Biochemist: The target is a bacterial DUF3077 family protein: MDRNTFIANLHRIGSGAAADGQPWPERHQLPGRCLALADADCALSGLRVVLEMLLAAERTRQNGEPEQYVGDRVMEGLVMACQSLCAQAVGRLQPEG

The starting minibinder has 69 residues: MSEEEKEEIKKLLKRAIKKLKVAIKLFKERLKALRKAGGNEDIIRKLAEAKDTAIMLRDDSKRAKAALN

Folding the sequences together gives this model.
Amino acid sequence: MDRNTFIANLHRIGSGAAADGQPWPERHQLPGRCLALADADCALSGLRVVLEMLLAAERTRQNGEPEQYVGDRVMEGLVMACQSLCAQAVGRLQPEG
Amino acid sequence: MSEEEKEEIKKLLKRAIKKLKVAIKLFKERLKALRKAGGNEDIIRKLAEAKDTAIMLRDDSKRAKAALN
């Protein structure tokens, strides 16, 4: 599913996609390595948020009523987001060479 | 590379290492909770793989930061 999906949007934000039409000011002031590290920083911030969502979803399953349970599809989506954010961080943190 | 660039890169790597330490802790907590609740094995496996990637990345970032000293 789906939409350019939640994952694709996270990658665009993490890569500075909003800056393509309007260059991100920090991007012009930083060497290419610093820009890559800033992108990785964004991905790691998103990763923390997704991991906290997984905690909240698990607590709801353990303590909440069945109609409050986060379904397996949402859980799978959150785990796939973790995988993608880790992959983005890898691509930005590892030096080219 | 200028000393200013080295210092900025070291600062950013330090931030990444701190965030990775937090993420690894959260991964471990989520995995523990999912296993206790009898969660889907496929989901557990994928989350464990992501955790291992985060561990590798933390260690790589530490080495990269040390190489700049």
């Amino acid at each position: 599913m789906d939409r350019n999906t939640f994952i694709a949007n996270l990658h665009r934000i993490g890569s500075g996609a909003a800056a393509d039409g309007q260059p991100w000011p920090e991007r012009h002031q930083l060497p290419g390595r610093c820009l890559a590290l800033a992108d990785a920083d964004c991905a790691l911030s998103g990763l923390r948020v997704v991991l906290e969502m997984l905690l909240a979803a698990e607590r709801t399953r353990q303590n909440g009523e069945p109609e409050q349970y986060v379904g397996d599809r949402v859980m799978e989506g959150l785990v796939m987001a973790c995988q993608s954010l880790c992959a983005q961080a890898v691509g930005r943190l590892q030096p080219e060479g | 590379m200028s000393e200013e660039e080295k210092e900025e890169i070291k600062k950013l790597l330090k931030r990444a290492i701190k965030k990775l330490k937090v993420a690894i802790k959260l991964f471990k907590e989520r995995l523990k909770a999912l296993r206790k609740a009898g969660g889907n094995e496929d989901i557990i496996r994928k989350l464990a793989e992501a955790k291992d990637t985060a561990i590798m990345l933390r260690d790589d970032s530490k080495r990269a930061k040390a190489a700049l000293n």

Where do they meet?

Structural biologist: Every structure and outcome here is a prediction, with no binding measurements behind it. The binder's first helix follows target leucines L37, L44, L47, L51 and L55, passing the charged D41 and R48. Its second lies against target V79, Q83, C86 and V90. I give binder residues by position and keep names like L37 for the target. Each variant is compared with the template, the best design so far.

Biochemist: What about E to S at position 8 with L to F at position 20?

Structural biologist: In the first helix, the glutamate touches C34 and the leucine L44. The pair is expected to reduce affinity sharply. No reliable bound arrangement emerges, so contacts cannot explain it, though the ring may be too bulky.

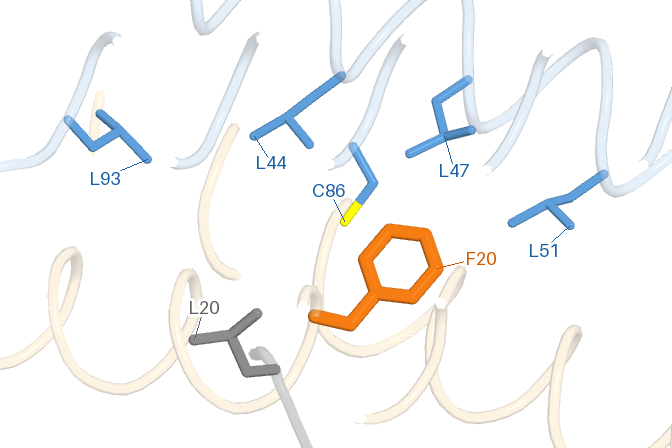
L to F at position 20 near target L44, L47 and L93, with the old side chain gray, the new orange and target residues blue. In every panel, a dashed line is a polar contact in that particular model; the text goes by what most predictions agree on, which may be fewer bonds.

Biochemist: And L to E at position 26 with K to R at position 46?

Structural biologist: The leucine meets L51, and the lysine, on the second helix, Q83. Expected affinity falls steeply. Glutamate keeps L51, while arginine reaches V79 and hydrogen-bonds to Q83. Position 23 loses L47, but the contacts hardly explain so large a drop.

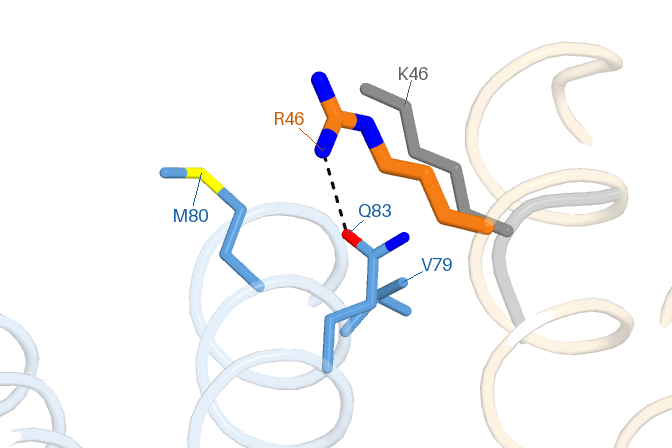
K to R at position 46, beside target V79, M80 and Q83.

Biochemist: Suppose L to E at position 26 comes with A to E at position 64?

Structural biologist: The leucine rests on L51; the second-helix alanine has no stable partner. This variant is expected to enhance affinity greatly and becomes the template. Position 26 retains L51, and position 64 forms a salt bridge with R33. That charge pairing is the likely benefit, though it is not tested alone.

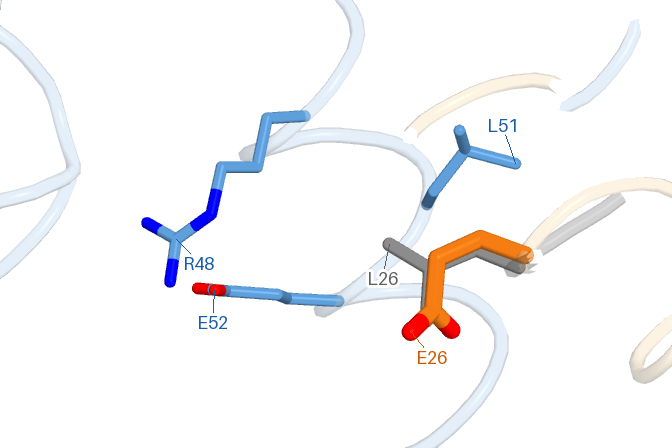
L to E at position 26, beside target R48, L51 and E52.

Biochemist: What of R to N at position 30 with L to F at position 34?

Structural biologist: Late in the first helix, the arginine contacts L54 and L55 and pairs with E58, while the leucine grazes M75. The replacements are expected to enhance affinity, and both carry forward. Asparagine keeps both leucine contacts and hydrogen-bonds to the backbone of L51 and L55; phenylalanine covers L54, E58 and M75. The pair may fit this largely nonpolar patch better, although contacts also shift elsewhere, including a new backbone hydrogen bond from position 33 to Q62.

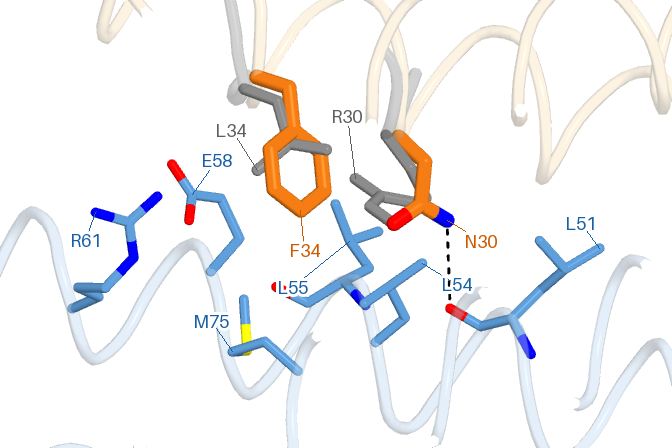
R to N at position 30 and L to F at position 34, near target L51, L54, L55, E58 and M75.

Biochemist: How about A to L at position 37 and L to F at position 57?

Structural biologist: The alanine touches Q62; the second-helix leucine lies against A89, V90, L93 and Q94. This combination is expected to reduce affinity. Position 37 keeps Q62, but phenylalanine loses A89 and L93, and position 27 loses C86. Perhaps the rigid ring fits poorly here.

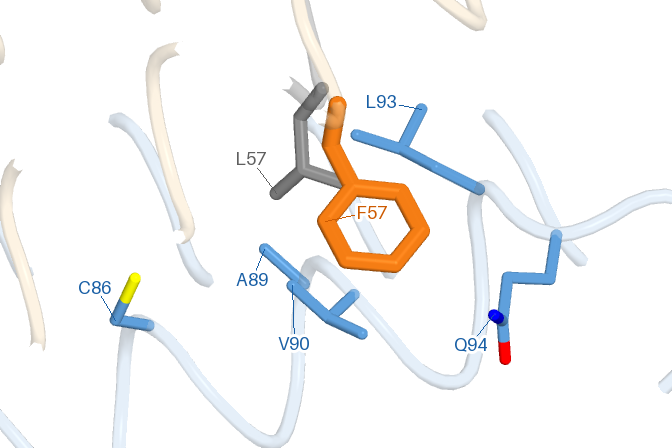
L to F at position 57, near target A89, V90, L93 and Q94.

Biochemist: And K to Q at position 36 with A to H at position 37?

Structural biologist: The lysine only brushes Q62, which the alanine contacts. Expected affinity is essentially unchanged, so the template stays. The new residues meet Q62 much as before, suggesting a tolerant helix end.

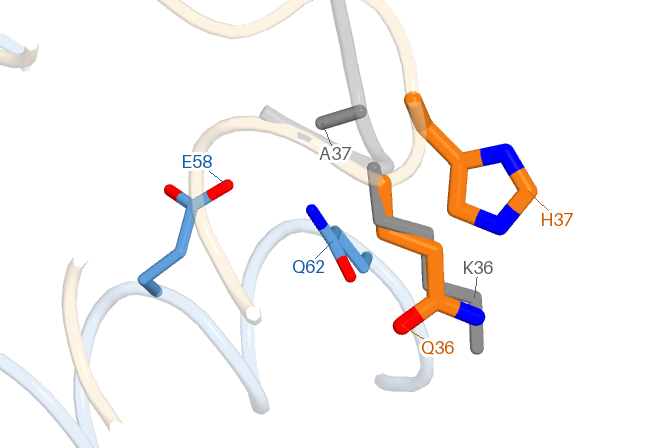
K to Q at position 36 and A to H at position 37, near target E58 and Q62.

Biochemist: What about N to V at position 30 with D to N at position 60?

Structural biologist: The asparagine bonds to the backbone of L51 and L55; the aspartate skims Q94. Predicted affinity holds level. Valine rests against L51 and L55, and position 60 remains marginal. Nonpolar contact may compensate for the lost hydrogen bonds.

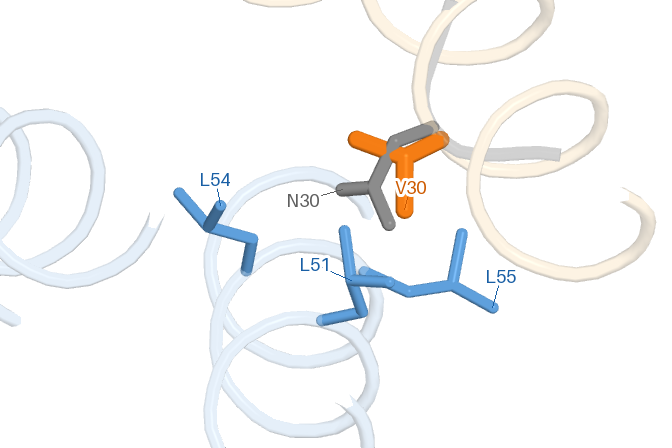
N to V at position 30, beside target L51, L54 and L55.

Biochemist: And R to N at position 15 with I to V at position 43?

Structural biologist: The arginine forms a salt bridge with D41, and the isoleucine touches V79. Little change in affinity is expected. Valine keeps V79, while asparagine has no lasting partner. The bridge may be dispensable because the lysine at position 19 also pairs with D41.

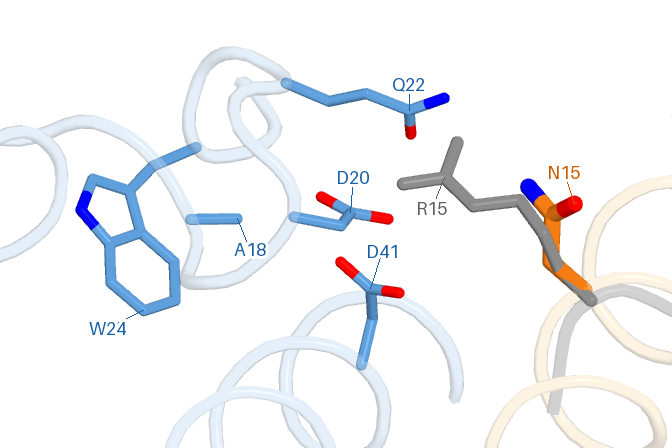
R to N at position 15, near target D20, Q22 and D41.

Biochemist: What happens with E to L at position 26 and L to S at position 57?

Structural biologist: The glutamate touches L51 and the similarly charged E52; the leucine contacts A89, V90, L93 and Q94. Together the replacements are expected to enhance affinity, giving a new template. Position 26 now lies against R48, L51 and E52, and serine keeps only V90. Position 20 gains L93 and position 50 gains C86, though position 5 loses P31. Relief of charge repulsion, closer seating around the small serine, or both could be responsible.

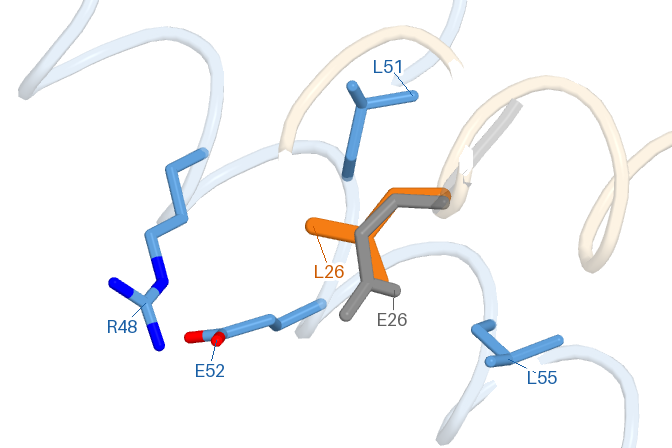
E to L at position 26, beside target R48, L51 and E52.

Biochemist: How about V to W at position 22 with F to H at position 34?

Structural biologist: The valine meets R48, and the phenylalanine L54, E58 and M75. Affinity is expected to stay similar. Tryptophan finds no consistent partner and histidine retains only E58; the contacts do not explain why those losses cost so little.

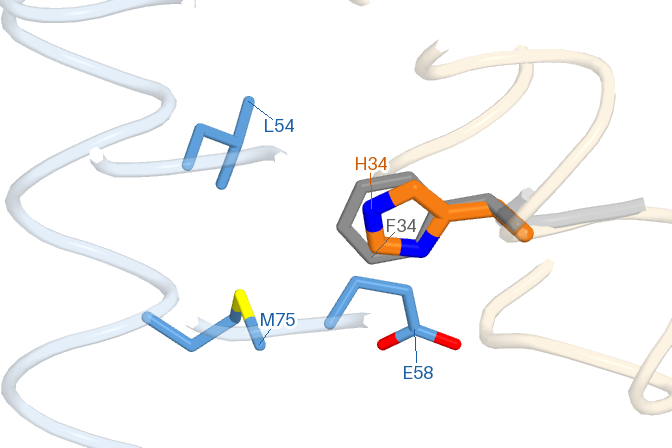
F to H at position 34, near target L54, E58 and M75.

Biochemist: And L to K at position 12 with R to K at position 15?

Structural biologist: The leucine touches C34 and L37, while the arginine pairs with D41. Predicted affinity hardly moves. Position 12 keeps both contacts, plausibly through lysine's hydrocarbon stem. Position 15 loses its bridge and only grazes D20 and Q22.

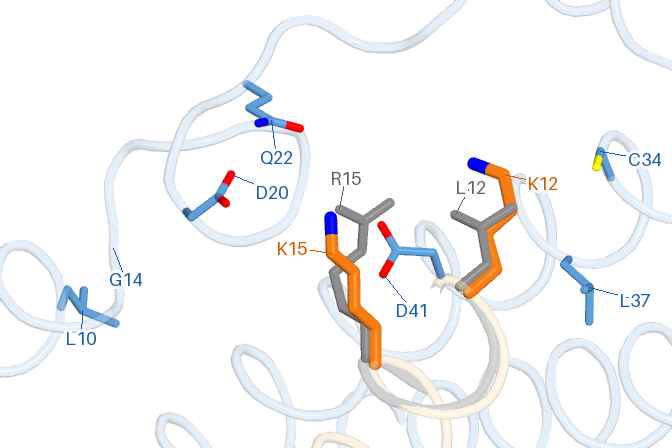
L to K at position 12 and R to K at position 15, near target D20, Q22, C34, L37 and D41.

Biochemist: What of E to D at position 8 with L to E at position 20?

Structural biologist: The glutamate contacts C34, and the leucine L44 and L93. This is expected to leave affinity much as it is. The shorter aspartate just reaches C34, position 20 keeps both leucines, and position 53 gains V90. A flexible chain may suffice at position 20, even when charged.

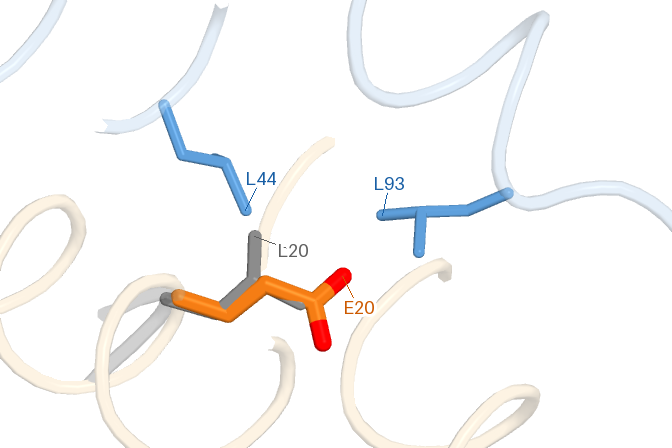
L to E at position 20, beside target L44 and L93.

Biochemist: And I to L at position 9 with V to Y at position 22?

Structural biologist: The old residues touch R33 and R48, respectively. No appreciable affinity change is predicted. Leucine shifts to L30 and tyrosine stays on R48, apparently an even trade.

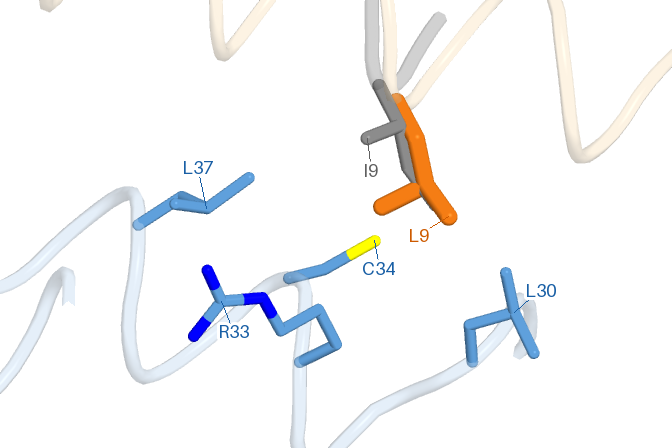
I to L at position 9, near target L30 and R33.

Biochemist: What about A to Y at position 33 with E to D at position 64?

Structural biologist: The alanine makes a backbone hydrogen bond to Q62, and the glutamate pairs with R33. Expected affinity remains comparable. Both interactions survive, suggesting either acid can serve at position 64. Tyrosine adds L55 and R59 without evident benefit.

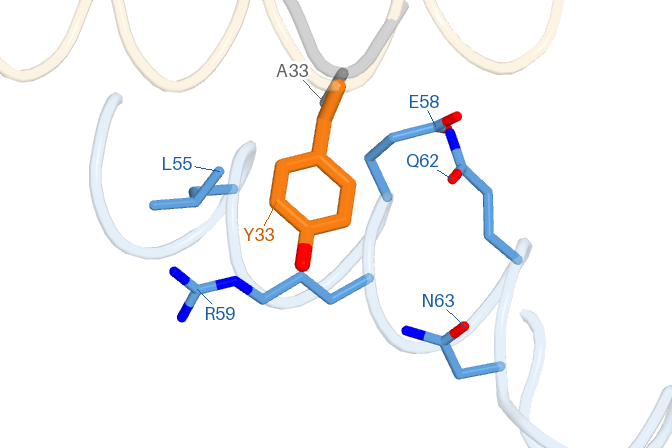
A to Y at position 33, near target L55, R59 and Q62.

Biochemist: And V to Q at position 22 with K to H at position 46?

Structural biologist: The valine rests on R48, and the lysine on V79 and Q83. The predicted effect on affinity is roughly neutral. Glutamine scarcely reaches R48; histidine gives up V79 but hydrogen-bonds to Q83. Small gains and losses may cancel.

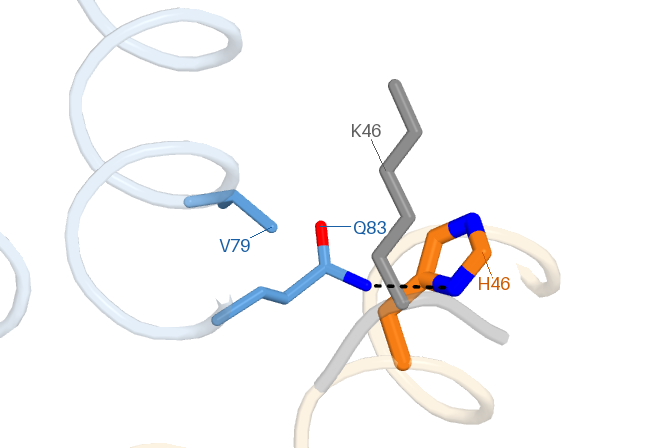
K to H at position 46, beside target V79 and Q83.

Biochemist: How about E to I at position 29 with N to Y at position 40?

Structural biologist: The glutamate touches L55; the asparagine, in the binder's loop, has no regular partner. Affinity is expected to be about the same. Isoleucine keeps L55, and tyrosine lies against E58 and R61, hydrogen-bonding to both. Those bonds may merely replace bonds to water.

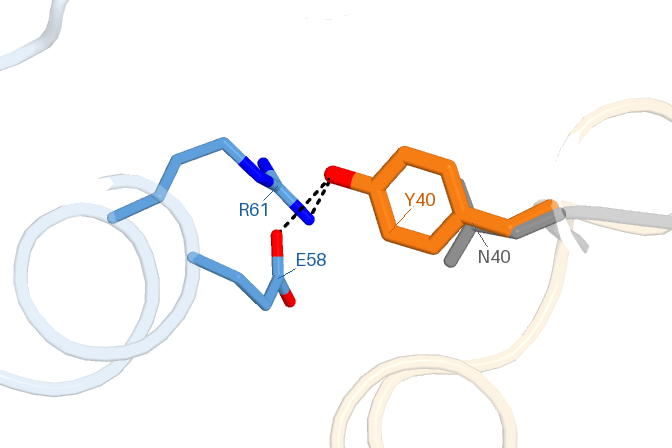
N to Y at position 40, beside target E58 and R61.

Biochemist: Which design comes out best?

Structural biologist: This one: MSEEEKEEIKKLLKRAIKKLKVAIKLFKENLKAFRKAGGNEDIIRKLAEAKDTAIMSRDDSKREKAALN

It carries R to N at position 30, L to F at position 34, L to S at position 57 and A to E at position 64, with leucine restored at position 26. Together they are expected to enhance affinity greatly over the start, and the interface is confidently modelled.

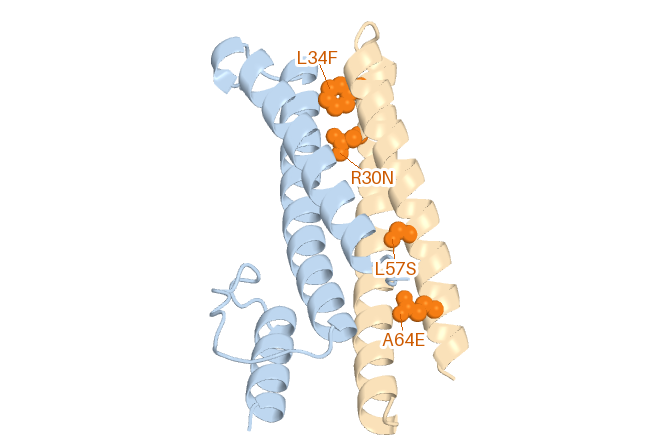
The final complex, with the target pale blue, the binder pale orange and side chains differing from the start as orange spheres.

Biochemist: What does this target want from a binder?

Structural biologist: The predictions favor a mostly nonpolar face along the target's leucines, carried by positions 12, 13, 20, 23, 26 and 27, although 12 and 20 tolerate flexible charged chains. Around it, they favor an acid at position 64 facing R33, asparagine or valine at 30, phenylalanine or histidine at 34, and a small residue at 57. Lysine at position 19 pairs with D41 but is never varied.

Because the replacements come in pairs, individual preferences remain inferences. The predictions argue for caution with phenylalanine at positions 20 and 57, arginine at 46, and an acid at 26 beside E52, and they show no clear reward for extra tyrosine contacts near the binder's loop.